Nanobody design against the Large polyvalent protein associated domain-containing protein

Target sequence: MGGEGRMKYKCIKEMCLPKCDGDGFEIPNEYGFVTVGSIWERDDGTSFIGGDVHLDSLNDDSDFGWLEMPLEDLRENFVLIE

Starting nanobody, numbered sequentially along the chain: QVQLQESGGGLVQPGGSLRLSCSASGSISELPLMGWYRQALGKQRELVANIFIGGRANYIDSVKGRFTISRDNAKNMVYLQMNSLKPEDTAVYFCNAVRPSPNNPFSIEYYWGQGTQVTVSS

Folding the sequences together gives this model.
């Protein structure tokens, strides 16, 4: 307990999002899916710059390695599990 | 608003083939993700296959190697080629489209067709 600082979330609403390149620009006509039941970990080091939270994938097979979104969308599409 | 219309269902013998078509119309010019779901009598609707606008396709295990999904992005059409059909493929097949909501990109809008019956029986 005492050494674990990161919160984990489970996706409860599917999302279809554009994919981005390494510089953060959308790649034309490339989309990915965030599936219900997928597991994500919030990164405390980046969570509130510009109001967005950062989530890292803990899934073996995911269209996205990470996601960034406003806190209100985290609350809408995910549930805290740890 | 998106409207979807399926065609190509019918009665076929085991081992036979059918090709389903779905046209998308309405106020949307492009659909990021389209697909096919099916619902057998007394069962829940299940994904069969979907395909992203860029061409990447996904299939459930029970249809891999037998079904092929494809799309024509210029016409907003999606197709399901169904080969080696089995009685357990009998269902109503629904065309589906998914896009991010115009008001919130982290929300999804779902669009469904009315369905087309596929019956595999000897």
């Amino acid at each position: 307990m005492g050494g674990e600082g990161r919160m984990k979330y489970k996706c409860i609403k599917e999302m279809c999002l554009p994919k981005c390149d390494g510089d953060g620009f959308e790649i034309p006509n490339e989309y990915g899916f965030v599936t219900v039941g997928s597991i994500w970990e919030r990164d405390d080091g980046t969570s509130f710059i510009g109001g967005d939270v950062h989530l890292d994938s803990l899934n073996d097979d995911s269209d996205f390695g990470w996601l960034e979104m406003p806190l209100e969308d985290l609350r809408e599409n995910f549930v805290l599990i740890e | 608003q998106v409207q979807l219309q399926e065609s190509g269902g019918g009665l076929v013998q085991p081992g036979g083939s059918l090709r389903l078509s779905c046209s998308a119309s309405g106020s949307i010019s492009e659909l990021p993700l389209m697909g096919w779901y099916r619902q057998a009598l007394g069962k829940q609707r299940e994904l069969v296959a979907n395909i992203f606008i860029g061409g990447r396709a996904n299939y459930i295990d029970s249809v891999k190697g037998r079904f092929t999904i494809s799309r024509d992005n210029a016409k907003n059409m999606v197709y399901l080629q169904m080969n080696s059909l089995k009685p357990e493929d009998t269902a109503v097949y629904f065309c589906n489209a998914v896009r991010p909501s115009p008001n919130n990109p982290f929300s999804i809008e779902y669009y469904w067709g009315q369905g087309t019956q596929v019956t595999v029986s000897s």

All structures and binding effects described here come from computation, and none is an experimental observation.

1. What does L31→Y, in the binder's CDR1, do to the starting design? Result: Computed binding goes up, and this variant becomes the running best. Neither leucine nor tyrosine stays in contact with the target, and a backbone hydrogen bond between binder G54 and target N29 disappears. The contacts do not explain the gain, though an indirect effect on the shape of CDR1 is possible.

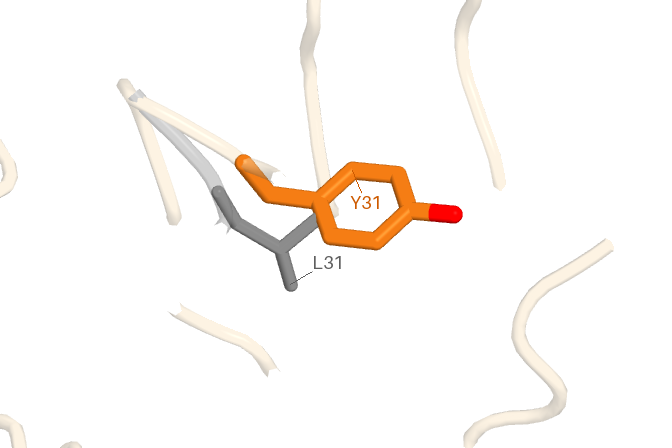
Binder mutation L31→Y, with the old side chain in gray and the new one in orange; target residues, blue in these close-ups, are too distant to be drawn here. Only one of the repeated predictions is pictured each time, with dashes for its possible hydrogen bonds; the discussion ignores those that don't recur across predictions.

2. How does the binder respond to S107→N in CDR3? Result: Computed binding is essentially unchanged, so S107 stays. Serine has no lasting contact with the target, and the longer asparagine only grazes target E76 and N77. Such a light touch apparently adds little.

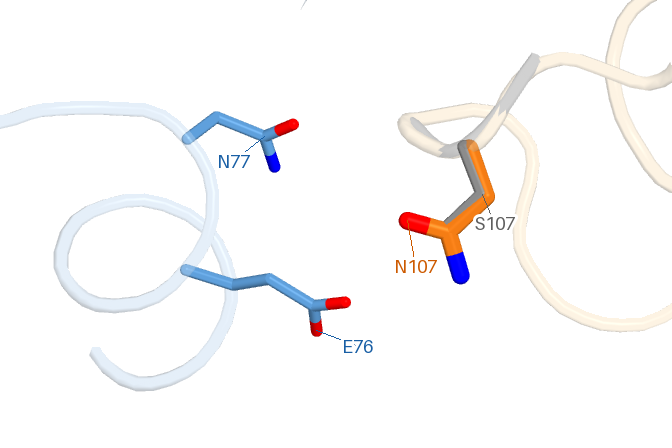
Binder mutation S107→N, with target E76 and N77.

3. What happens with I53→D in CDR2? Result: The mutation is predicted to destabilize the complex severely and is dropped. Binder I53 rests against target N29 and the ring of target Y31, whereas the aspartate variant has no reliable bound arrangement. A short, charged side chain probably cannot replace that nonpolar cover, and a carboxylate is costly to shield from water without a partner.

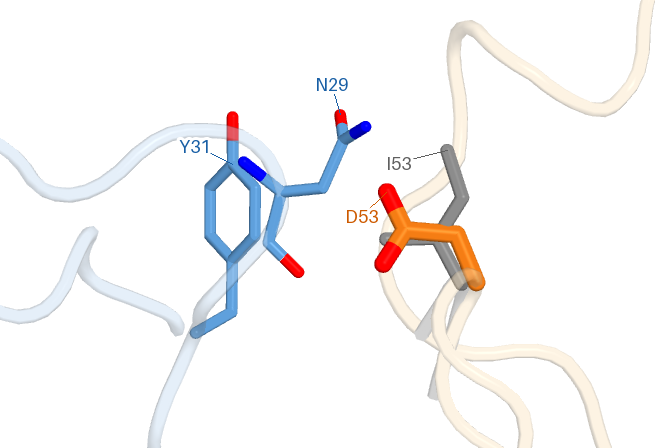
Binder mutation I53→D, overlaid on the earlier design's pose, with target N29 and Y31.

4. What is the effect of P32→K in CDR1? Result: Computed binding falls sharply, and the running best keeps its proline. Binder P32 sits against target C16 and Y31, but with lysine the binder cannot be placed with confidence. Proline is compact and restricts the backbone, so a long, flexible, charged replacement may disturb both the local fit and the loop's shape.

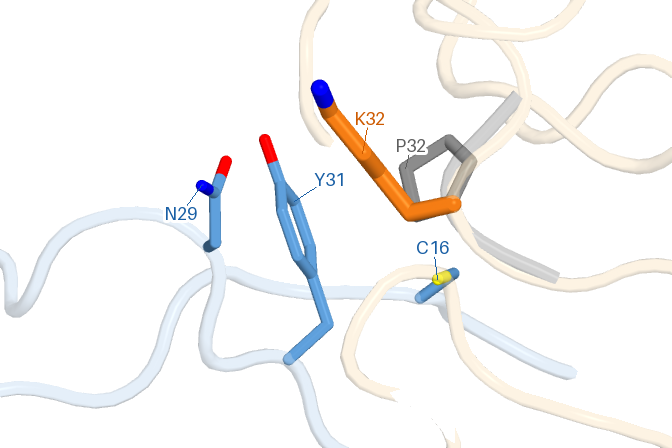
Binder mutation P32→K, overlaid on the earlier design's pose, with target C16, N29 and Y31.

5. How do V98→I and I108→L, made together in CDR3, affect the complex? Result: The pair is predicted to stabilize it, and both mutations enter the running best. Binder V98 skims target C16, while I98 has no consistent contact. Binder L108 lies along target E14, M15 and C16 as isoleucine did, but no longer reaches target F33. Binder P32 also loses touch with target C16. These losses do not account for an improvement, and neither mutation can be credited alone.

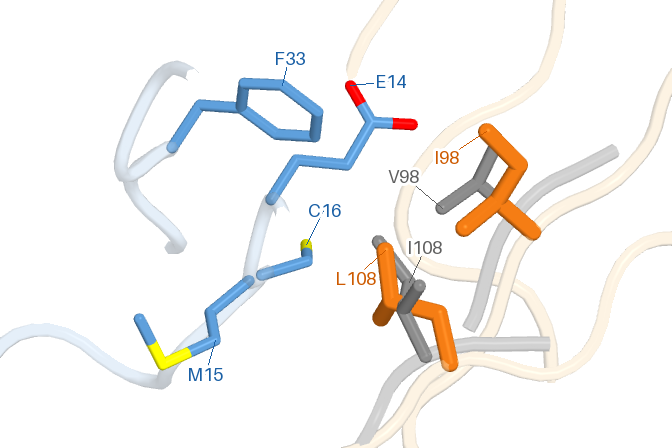
Binder mutations V98→I and I108→L, with target E14, M15, C16 and F33.

6. What follows from Y110→W in CDR3? Result: Computed binding goes down, so Y110 is retained. The binder's tyrosine both leans on target E14 and forms a hydrogen bond with it. Tryptophan keeps the leaning contact and extends to target F33, but the hydrogen bond is gone. A polar link to this glutamate seems to be worth more than the added ring surface.

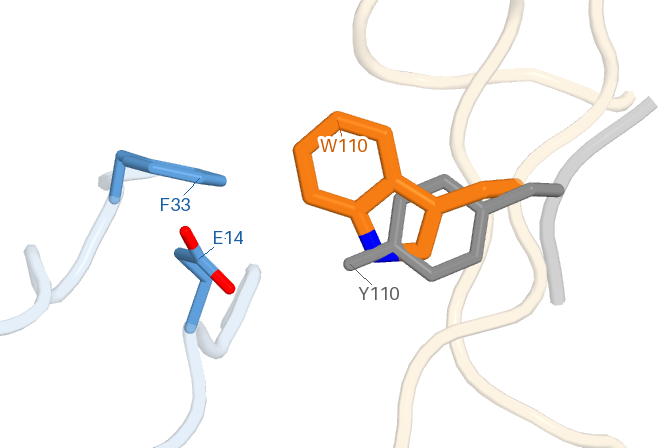
Binder mutation Y110→W, with target E14 and F33.

7. How does F52→H in CDR2 compare with the running best? Result: A large drop in computed binding leaves the running best as it is. Binder F52 lies over target Y31 and G32, where glycine's lack of a side chain can let a ring approach the strand closely. With histidine the binder shifts, and H52 makes a hydrogen bond to target E14 and meets target F33. Binder P32 and L33 pick up contacts, but binder I53 leaves target N29 and Y31. The smaller, more polar ring apparently fails to hold CDR2 in place, and the new contacts do not compensate.

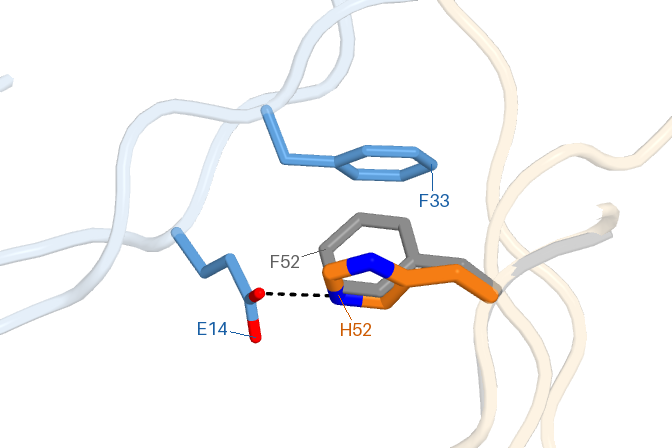
Binder mutation F52→H, with the earlier binder overlaid on the variant's pose and target E14 and F33 drawn.

8. What does R56→N do in CDR2? Result: The variant is predicted to destabilize the complex greatly and is set aside. Binder R56 forms a salt bridge with target D63 and a hydrogen bond to the backbone of target Y31, although it also lies near the positive charge of target K19. The asparagine variant settles into no dependable position. Asparagine can form hydrogen bonds, but it likely lacks the reach and charge needed here.

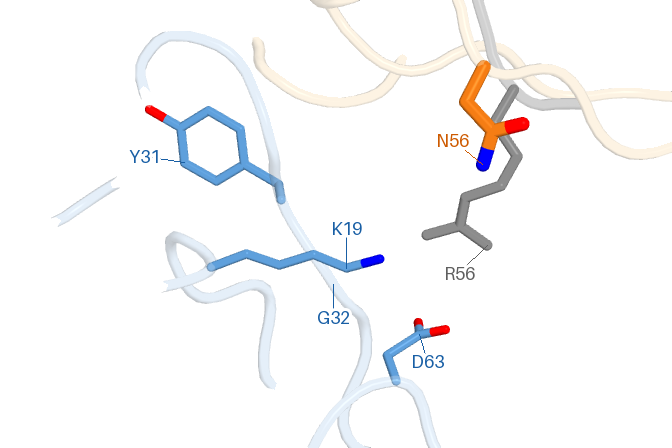
Binder mutation R56→N, with target K19, Y31, G32 and D63.

9. What happens when CDR3 carries L108→Y? Result: Computed binding goes down steeply, and L108 remains. The binder's leucine fits against target E14, M15 and C16, where a loop runs into a strand. With tyrosine, the structure of the complex becomes uncertain. Both isoleucine and leucine are accommodated at this position, which suggests that a longer, rigid ring is the wrong shape for the space.

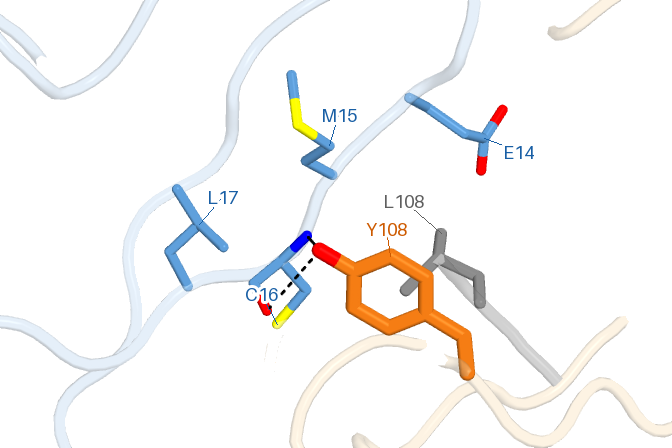
Binder mutation L108→Y, with target E14, M15, C16 and L17.

10. What is the combined effect of F106→Y and L108→K in CDR3? Result: Together they are predicted to destabilize the complex strongly, and neither is kept. Binder F106 nestles among target M15, L17, M69, P70 and D73, a largely nonpolar patch, with binder L108 on the neighboring stretch. The variant yields no trustworthy bound structure. Either the added hydroxyl or the added charge could be costly to bury, but this variant cannot separate the two.

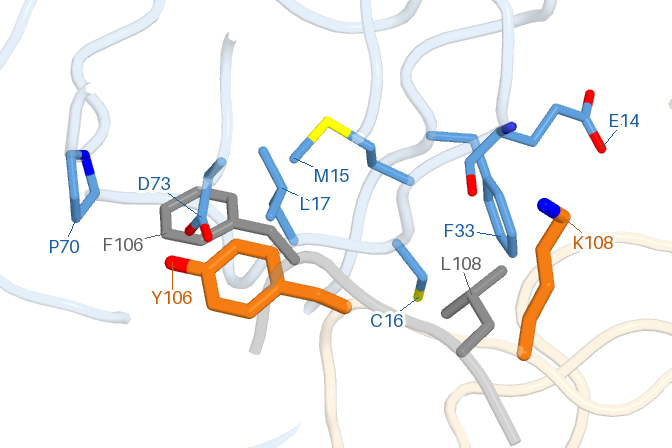
Binder mutations F106→Y and L108→K, with target E14, M15, C16, L17, F33, P70 and D73.

11. How does the binder fare with F106→L alone? Result: Computed binding drops a long way, so the phenylalanine stays. Binder F106 spans from target M15 and L17 across to M69, P70 and the helix residue D73, and the leucine variant cannot be positioned reliably. Since leucine is also nonpolar, the patch appears to need the size and flat face of the ring as well. Methionines often make favorable contacts with aromatic rings.

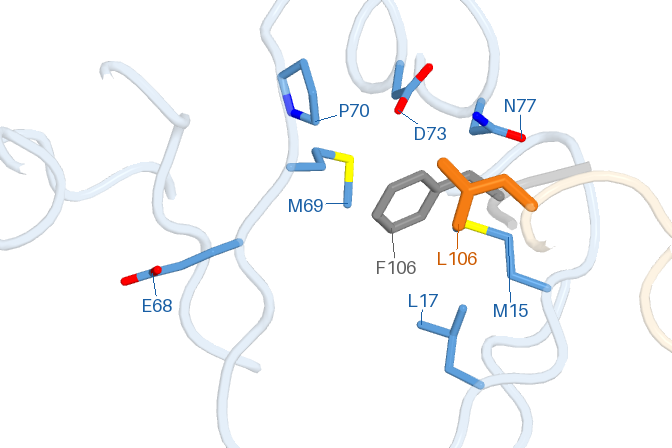
Binder mutation F106→L, with target residues including M15, L17, M69, P70 and D73.

12. What comes of P105→I in CDR3? Result: The mutation is predicted to stabilize the complex, and the running best now includes I105. Proline and isoleucine both make only glancing contact with target C16 and L17, so the contacts offer no clear explanation. Releasing proline's backbone restraint might help the adjacent binder F106 settle, but that is conjecture.

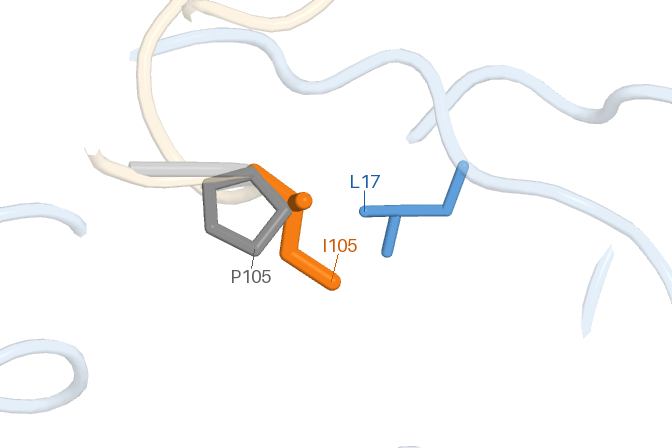
Binder mutation P105→I, with target L17.

13. What does S101→T in CDR3 change? Result: Computed binding holds about level, and the mutation is not carried forward. Neither side chain keeps a contact with the target. Threonine preserves the hydroxyl and adds only a methyl group, so little effect is reasonable at a position that does not engage the target.

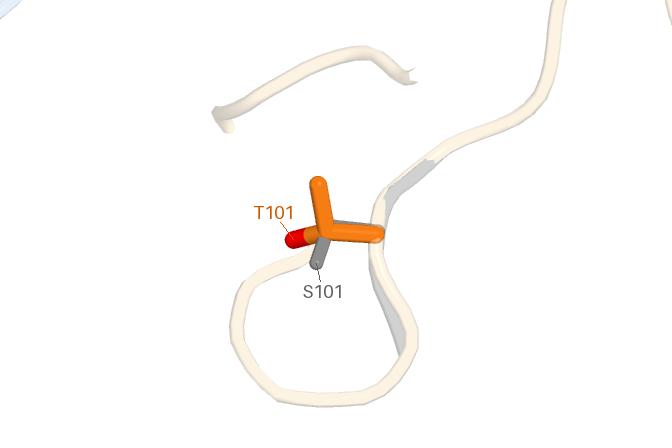
Binder mutation S101→T, with no target residue near enough to be drawn.

14. How does R56→W in CDR2 affect the complex? Result: It is predicted to be heavily destabilized, and R56 is kept. Tryptophan rests against target E30, giving up arginine's salt bridge to target D63 and its hydrogen bond to the target Y31 backbone. Binder F52 also trades target G32 for F33, and binder Y110 stops leaning on target E14. Bulk seems a poor substitute for arginine's polar links, which may also keep the neighboring contacts aligned.

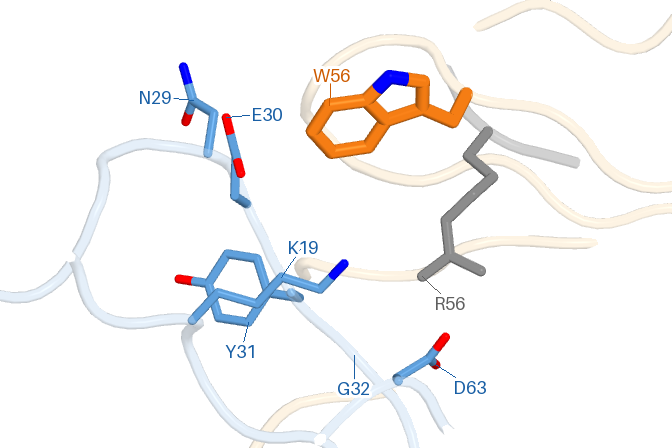
Binder mutation R56→W, with target K19, N29, E30, Y31, G32 and D63.

15. What is the outcome of F106→R in CDR3? Result: Computed binding is much lower, and the variant is discarded. The ring's contacts with target M15, L17, M69, P70 and D73 give way to a complex with no well-defined arrangement. Arginine could in principle pair with target D73, but most of this patch is nonpolar. Together with the leucine variant, this points to a need for a side chain that is both hydrophobic and aromatic.

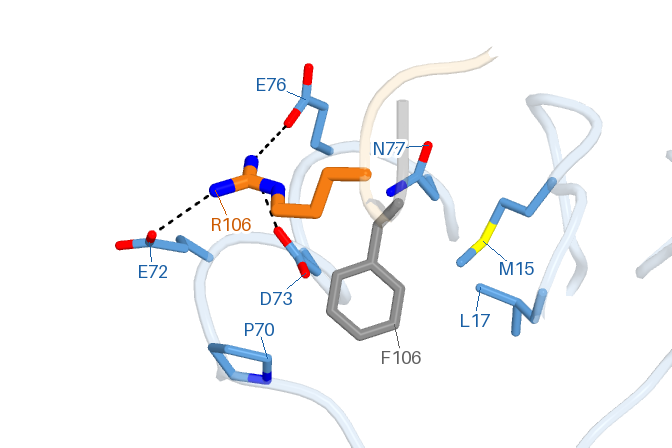
Binder mutation F106→R, with target residues including M15, L17, P70 and D73.

16. What does P32→V do in CDR1? Result: This mutation is predicted to destabilize the complex by a wide margin, so P32 stays. In the running best the proline touches target Y31, and valine keeps that contact while adding target C16. The contacts therefore do not explain the loss. Because lysine also fares badly here, proline's ring shape or its hold on the CDR1 backbone may be what matters.

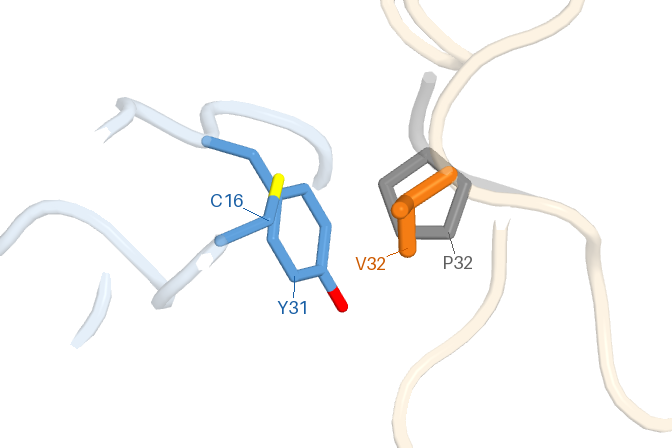
Binder mutation P32→V, with target C16 and Y31.

17. How does the complex respond to R56→T in CDR2? Result: Computed binding goes down drastically, and arginine is again retained. Threonine makes no lasting target contact, so the links to target D63 and the target Y31 backbone vanish. As with tryptophan, binder F52 moves from target G32 to F33, and binder Y110 no longer leans on target E14. Asparagine, tryptophan and threonine all remove the positive charge near target K19, yet all lose heavily, suggesting that arginine's attractions outweigh this repulsion.

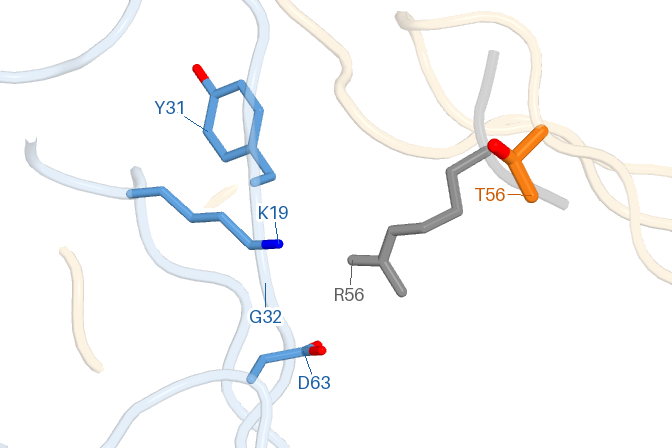
Binder mutation R56→T, with target K19, Y31, G32 and D63.

18. What is the effect of Y110→K in CDR3? Result: There is no appreciable change in computed binding, and the running best keeps Y110. Lysine replaces the tyrosine's hydrogen bond and close fit against target E14 with a salt bridge to the same residue, while binder L108 loses contact with target C16. Taken with the tryptophan variant, this suggests that a polar partner for target E14 matters more than an aromatic ring.

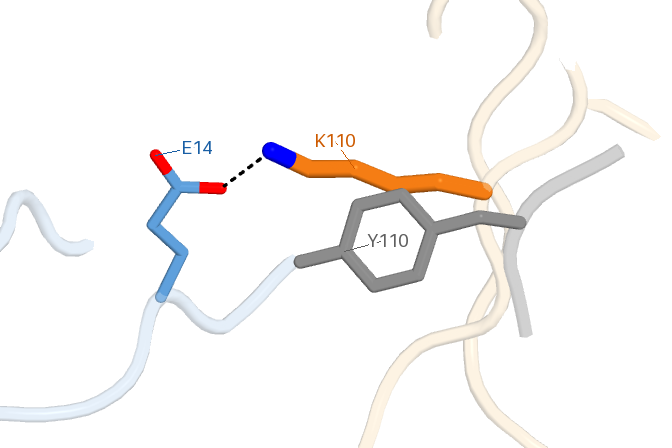
Binder mutation Y110→K, with target E14.

19. What happens with L108→W in CDR3? Result: The prediction is a major destabilization of the complex, so the leucine is kept. Binder L108 fits along target E14, M15 and C16, whereas the tryptophan variant has no convincing bound position. This echoes the tyrosine variant and supports the inference that the site suits a medium-sized aliphatic side chain and has little room for a large ring.

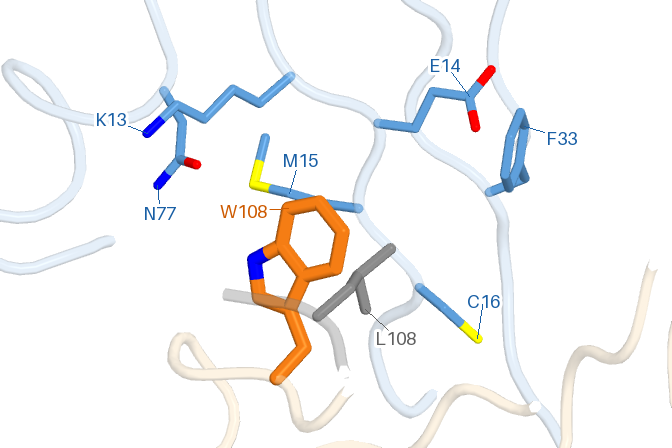
Binder mutation L108→W, with target residues including E14, M15, C16 and F33.

The overall best design is variant 12, which carries L31→Y, V98→I, P105→I and I108→L. Its computed binding is far above that of the starting design, and its predicted interface is moderately confident.

Final sequence: QVQLQESGGGLVQPGGSLRLSCSASGSISEYPLMGWYRQALGKQRELVANIFIGGRANYIDSVKGRFTISRDNAKNMVYLQMNSLKPEDTAVYFCNAIRPSPNNIFSLEYYWGQGTQVTVSS

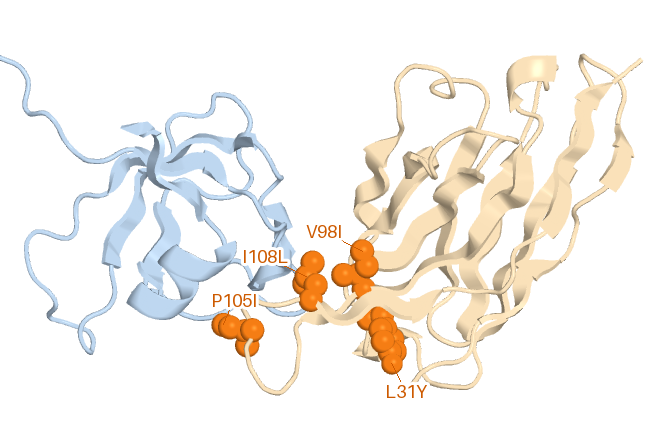
The whole final complex, with the target in pale blue, the binder in pale orange and the side chains that differ from the start as orange spheres.

Against this target, the predictions favor a CDR3 that places phenylalanine at binder position 106, on the patch around target M15, L17, M69 and P70. Beside it they favor a medium-sized aliphatic residue at 108, along target E14 to C16. Position 110 does best with a polar partner for target E14, with tyrosine and lysine about equal. Binder N104 forms a hydrogen bond with target D73 and binder L33 contacts target F33, but neither is tested by mutation.

Around target Y31, the predictions favor proline at binder position 32, phenylalanine at 52 and isoleucine at 53. They also favor arginine at 56, which reaches both target D63 and the target Y31 backbone. The modelled gains come with tyrosine at 31, isoleucine at 105 and the pairing of I98 with L108, and none is explained by a new contact.

The changes the predictions disfavor are large rings at 108, a smaller or charged residue at 106, tryptophan at 110, histidine at 52, aspartate at 53, and every tested replacement of P32 or R56. An added contact is not sufficient in itself, since several variants gain one and still lose computed binding.